# Fitting a minibinder to an ADF-H domain

How does a small helical protein cover a greasy patch whose rim is charged? That is the problem on this ADF-H domain-containing protein from *Ciona savignyi*, where nonpolar side chains on a helix lie among lysines, arginines and glutamates. Every gain, loss and tie below, like every structure, is computed rather than measured.

Target sequence: MSANDAPLTGMELEMCTVDPKLLEISKKFRFRREKTTAAVTIKIQGETIVVDEEFDDITVEELAEELPDHSPRYMLYSYVLKHSDGRISYPLCFLSYSPEGCQLKNTVKFAGCRNALVKALGCGKVFSFRDKETLTEDWLKSQLSFFK

Starting binder, 67 residues: MPRIERLARQVQEVAEKLFLEGKMDGRLLLEVGESIIRDMGEYSEEEIREFLRRLAELYREFARRNQ

The binder's first two helices face the target's Leu104, Thr107, Val108, Ala111 and Gly112, while its connecting loop reaches the target's Met15 and Glu47. Each design below modifies the working design, meaning the best so far.

## 1. V14A

Binder Val14, in helix 1, rests against the target's Leu104, Lys105 and Val108. The V14A variant is predicted to gain affinity and becomes the working design.

Alanine keeps the contacts with Leu104 and Lys105 but gives up Val108. Elsewhere, binder Asp39 settles against target Arg130, and binder Met40 loses its backbone hydrogen bond to that arginine. The smaller side chain may let the helices seat more comfortably.

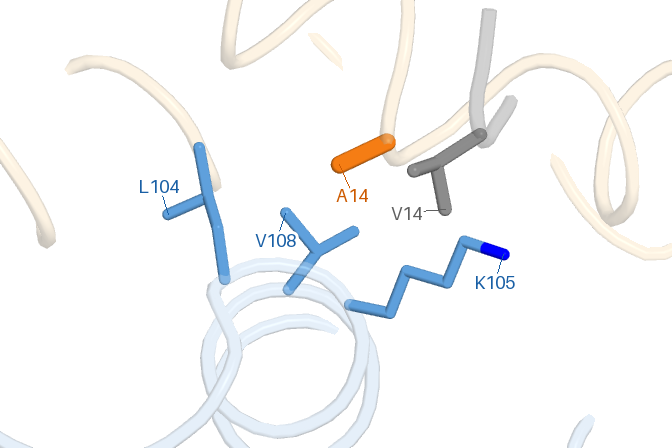
V14A beside target Leu104, Lys105 and Val108, with the old side chain gray, the new one orange and target residues blue. Throughout, dashed lines are the polar contacts of just the one model drawn; the discussion ignores those that don't recur across predictions.

## 2. S35N

Binder Ser35, in helix 2, hydrogen-bonds to target Arg114. In the computational screen, S35N is predicted to weaken binding greatly, so it is discarded.

Asparagine only grazes Arg114. In this setting, the longer side chain apparently cannot reproduce serine's hydrogen bond.

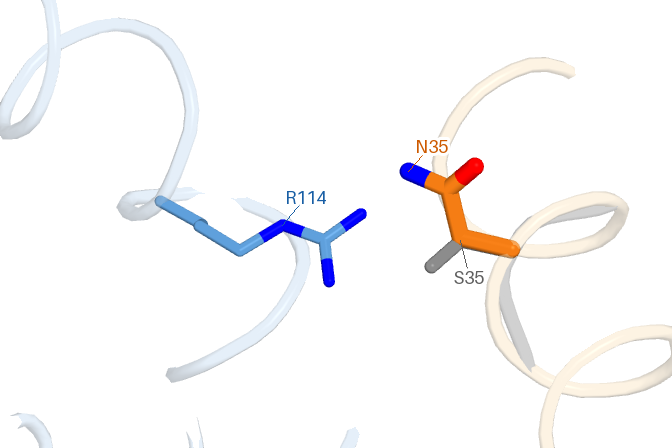
S35N near target Arg114, with the old binder laid onto the new pose.

## 3. Q10N, A14G, K23A and S35D

In the binder, Gln10 brushes target Leu104, Ala14 meets Leu104 and Lys105, and Ser35 bonds to Arg114. The binder's loop residue Lys23 lies against target Met15 and forms a salt bridge with Glu47. Together, these substitutions sharply weaken predicted binding and are dropped.

The binder docks differently. Its Asn10 now bonds to the target backbone at Glu12, Glu14 and Met15, while the other three new residues hardly engage. Losing two polar anchors and placing a flexible glycine in a helix could each contribute.

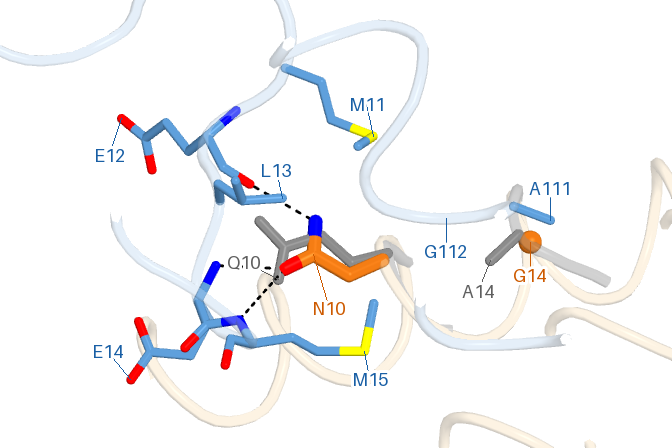
Q10N and A14G near target Met11 through Met15, Ala111 and Gly112, with the old binder laid onto the new pose.

## 4. A15E, K23Y, V32L and M40F

Binder Ala15 skims target Val108, Lys23 contacts Met15 and Glu47, Val32 sits on Val108 and Ala111, and Met40 grazes Arg130. This variant is expected to bind far less tightly than the working design and is set aside.

No reliable docked arrangement emerges. Extra bulk and a charge beside Val108 are plausible causes, but the four effects cannot be separated.

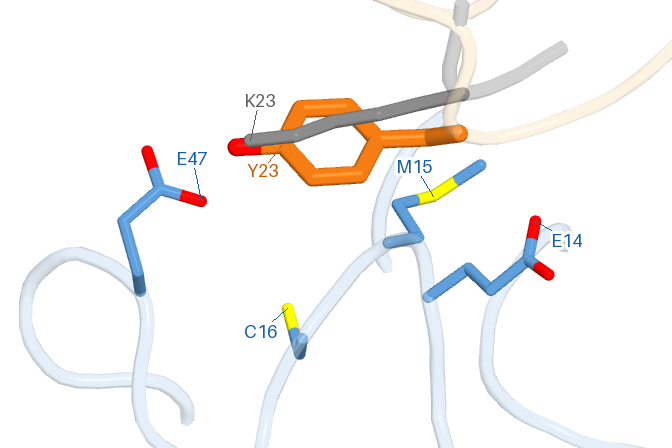
K23Y near target Glu14, Met15, Cys16 and Glu47, with the variant laid onto the earlier design's pose.

## 5. I36M

Binder Ile36, in helix 2, packs against target Thr107 and Val108. The I36M variant loses much of its predicted affinity, so isoleucine stays.

Methionine also reaches target Leu104 and Ala111, and binder Asp39 trades its contact with Arg130 for a salt bridge to Arg114. However, binder Val32 shifts from Ala111 to Gly112, and Lys23 leaves Met15. The long, flexible side chain may unsettle a fit that compact isoleucine supports, despite touching more of the target.

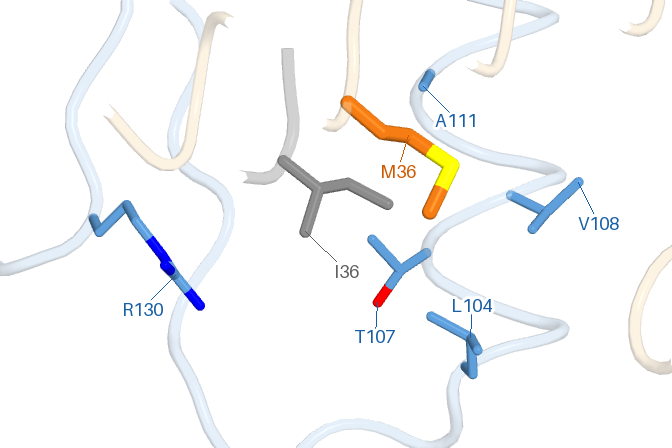
I36M among target Leu104, Thr107, Val108, Ala111 and Arg130.

## 6. Q10E

Binder Gln10, in helix 1, lies just within reach of target Leu104. The screen predicts that Q10E leaves binding about the same, and glutamine is retained.

Glutamate makes the same glancing contact, suggesting that this position is too peripheral for the added charge to matter.

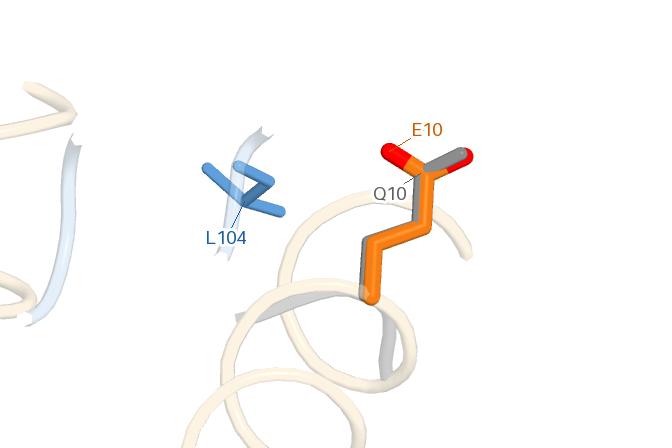
Q10E beside target Leu104.

## 7. L18F, D25S, S35N and E47D

Binder Leu18 lies against target Met15, and Ser35 bonds to Arg114. The binder's Asp25, in the loop, and Glu47, in helix 3, have no lasting target contacts. The combination strengthens modelled binding, and all four substitutions carry forward.

Phe18 spans target Met15, Val108 and Lys109. Ser25 hydrogen-bonds to target Glu14, which aspartate would tend to repel, while Asp47 remains uninvolved. Binder Arg27 gains a salt bridge to Glu14 and Leu28 gains contacts with Glu14 and Met15, although Lys23 leaves Met15.

Asn35 now bonds to target Arg114, Asn115 and the backbone of Ala111. Since S35N alone fares badly in design 2, its companions presumably change how it meets the target. No single substitution can take the credit.

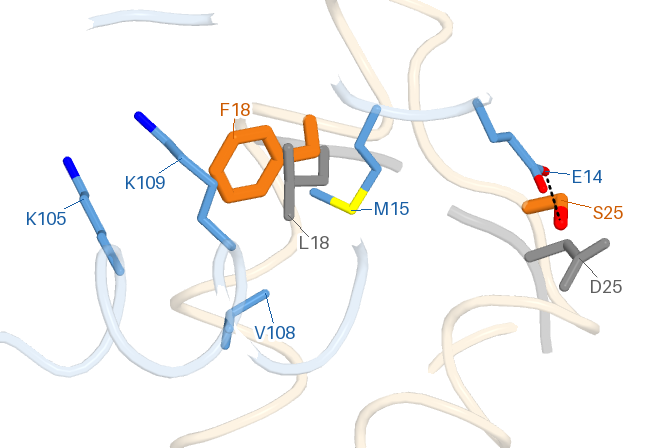
L18F and D25S with target Glu14, Met15, Lys105, Val108 and Lys109.

## 8. V11F, F18A, M24V and I36K

Binder Val11 brushes target Leu104 and Val108, Phe18 covers Met15, Val108 and Lys109, Met24 touches Met15, and Ile36 meets Thr107, Val108 and Ala111. The variant is predicted to bind much less tightly than the working design and is abandoned.

The model finds no convincing way to dock it. Removing the ring at position 18 and pushing lysine into a largely nonpolar patch are likely liabilities, though neither is tested alone.

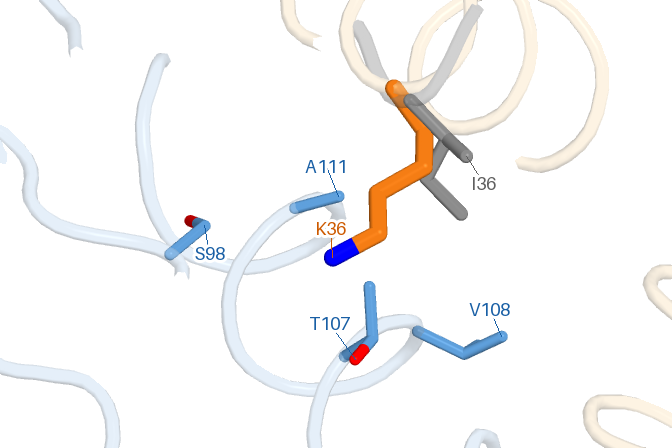
I36K near target Ser98, Thr107, Val108 and Ala111, with the variant laid onto the earlier design's pose.

## 9. V11I, K23P and M40H

Binder Val11 grazes target Leu104 and Val108, Lys23 pairs with Glu47, and Met40 rests on Arg130. This variant loses predicted affinity and is not kept.

Ile11 remains marginal, and His40 adds a hydrogen bond to target Arg130. Pro23 cannot form the salt bridge, and nearby Ser25 loses its bond to target Glu14. Disruption of the binder's loop may outweigh the new bond.

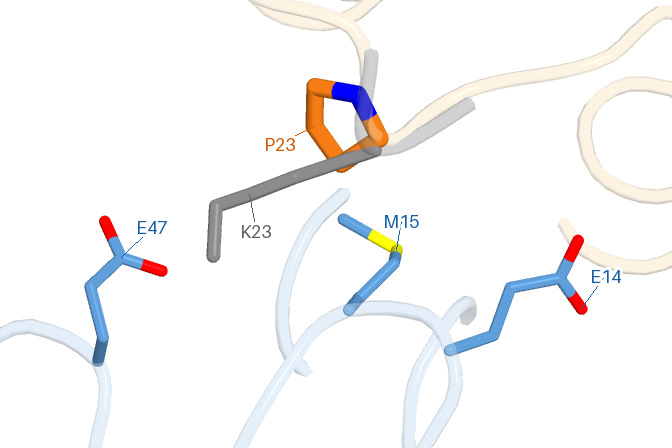
K23P near target Glu14, Met15 and Glu47.

## 10. V32A

Binder Val32, in helix 2, presses on target Val108 and Ala111. Computationally, V32A strengthens binding, and it joins the working design.

Alanine retains only Ala111. As at position 14, trimming a valine beside target Val108 may relieve crowding. Alanine also favors helix formation more than valine does.

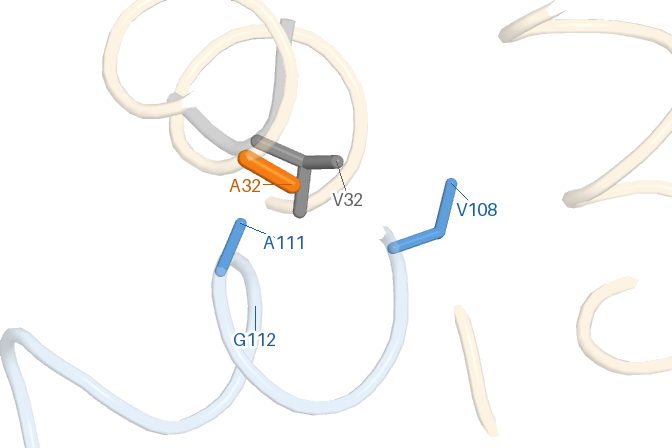
V32A facing target Val108, Ala111 and Gly112.

## 11. L28Q

Binder Leu28, early in helix 2, lies against target Glu14, Met15 and Gly112. L28Q weakens predicted binding, so leucine remains.

Glutamine turns to target Leu13 and bonds to its backbone, while binder Ser25 and Arg27 both lose hold of Glu14. Leucine's nonpolar packing probably helps position these polar neighbors.

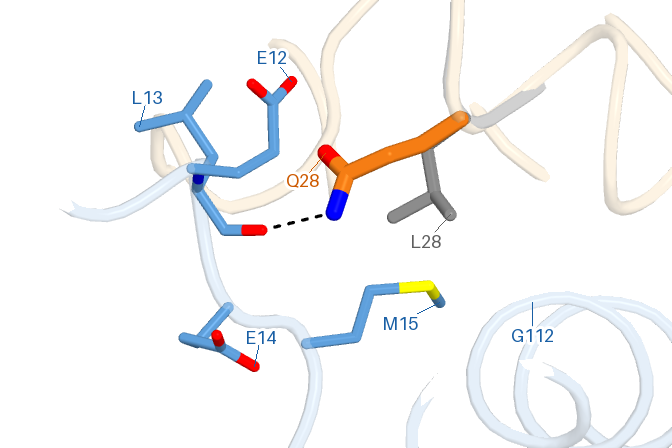
L28Q near target Glu12, Leu13, Glu14, Met15 and Gly112.

## 12. A15I

Binder Ala15, in helix 1, makes only faint contact with target Val108. Taken alone, A15I is expected to bind far less tightly than the working design, and it goes no further.

Isoleucine does pack against Val108, so the contacts do not explain the loss. There may be too little room for a branched side chain.

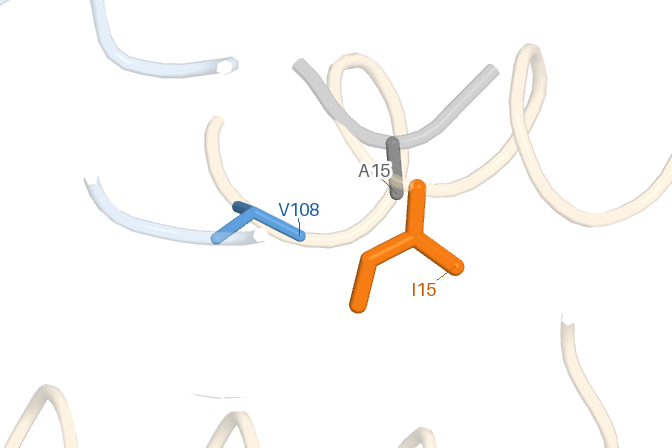
A15I beside target Val108.

## 13. P2R, K17D and F19L

Binder Pro2, Lys17 and Phe19, all in helix 1, make no persistent target contact. The variant gains predicted affinity and becomes the working design.

Asp17 forms a salt bridge with target Lys105, and binder Met24 picks up Val108. Arg2 and Leu19 stay off the interface. Reversing the charge near Lys105 is an attractive explanation, but the other substitutions may contribute through the binder's fold.

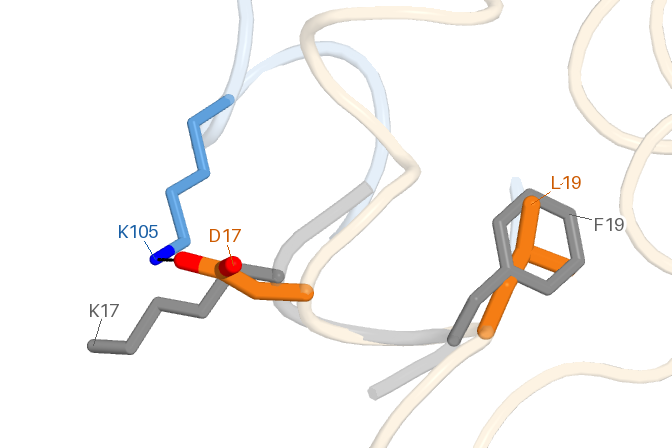
K17D and F19L, shown with target Lys105.

## 14. N35R

Binder Asn35 bonds to target Arg114, Asn115 and the Ala111 backbone. The screen predicts weaker binding for N35R, so asparagine is kept.

Arginine still lies against Arg114, but it loses those bonds and brings two positive charges together. Binder Asp39 also loses a hydrogen bond to target Ser128. Repulsion and lost bonding probably both count.

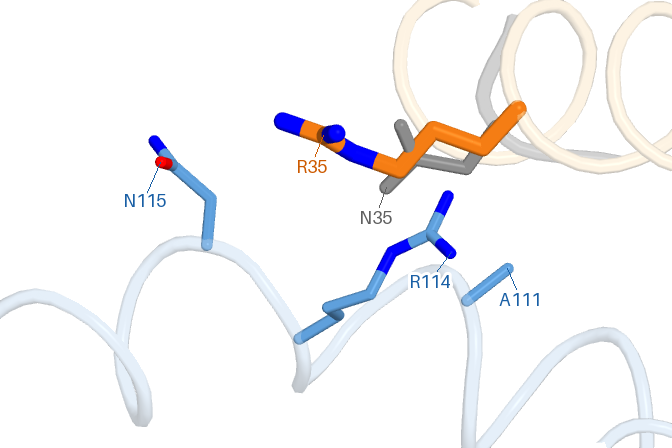
N35R with target Ala111, Arg114 and Asn115.

## 15. V11T

Binder Val11, in helix 1, skims target Leu104 and Val108. V11T leaves predicted binding essentially unchanged and is not adopted.

Threonine has a similar shape and makes the same light contacts, which probably leave its hydroxyl little to gain or lose.

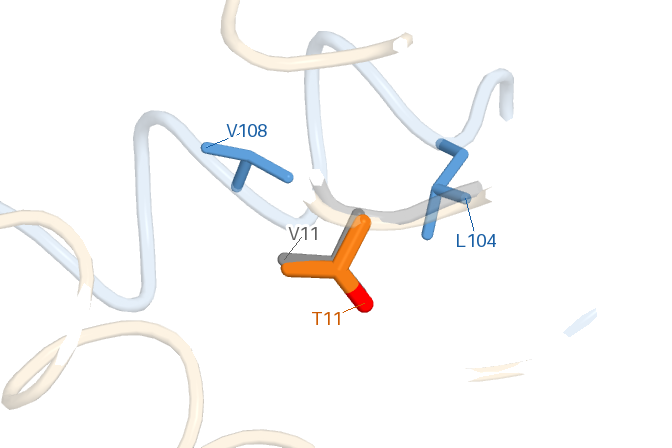
V11T near target Leu104 and Val108.

## 16. A14M

Binder Ala14 now rests on target Leu104. On its own, A14M is predicted to bind less tightly than the working design, so alanine stays.

Methionine finds no partner beyond Leu104. Together with design 1, this suggests that bulk here is a burden.

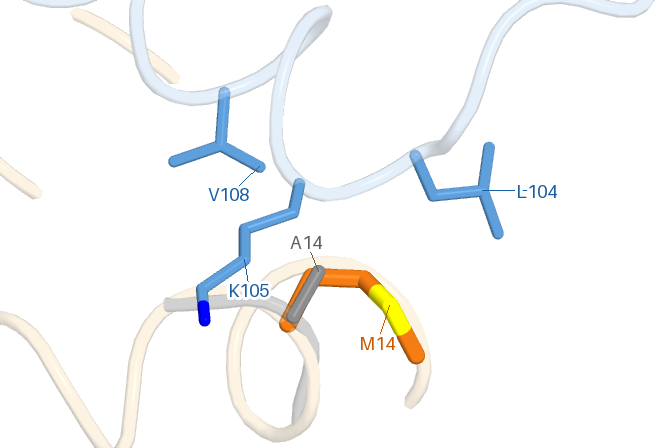
A14M beside target Leu104, Lys105 and Val108.

## What this target wants from a binder

Design 13 is the best overall, with a confidently modelled interface and predicted binding far stronger than at the start. It carries P2R, V14A, K17D, L18F, F19L, D25S, V32A, S35N and E47D.

Final binder: MRRIERLARQVQEAAEDFLLEGKMSGRLLLEAGENIIRDMGEYSEEDIREFLRRLAELYREFARRNQ

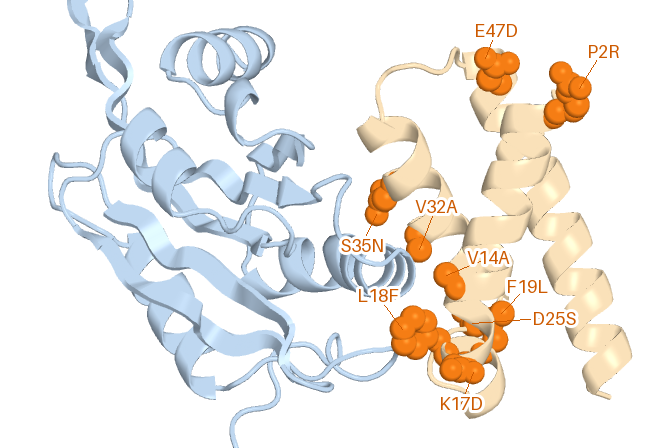
The final complex, with the target pale blue, the binder pale orange and side chains that differ from the start as orange spheres.

The predictions favor a closely fitted nonpolar center. Alanine suits binder positions 14, 15 and 32, along the target's Leu104–Ala111 helix face. Larger hydrophobic side chains belong where there is room: binder Phe18 and Met24 over target Met15 and Val108, Leu28 over Met15 and Gly112, and Ile36 on Thr107, Val108 and Ala111.

At the rim, the favored design matches the target's polar groups. Binder Asp17 pairs with target Lys105, Lys23 with Glu47, and Ser25 and Arg27 with Glu14. Binder Glu31, Asn35 and Asp39 share target Arg114, Asn115 and Ser128, and Met40 rests on Arg130. Several of these residues arrive in groups, so their separate worth is uncertain, and Asn35 depends on its context. Binder positions 10 and 11 tolerate the conservative substitutions tried alone.

The predictions argue against enlarging the three alanines, putting methionine at position 36, glutamine at 28 or a positive charge beside target Arg114. Above all, they caution against assuming that more contact means a better fit.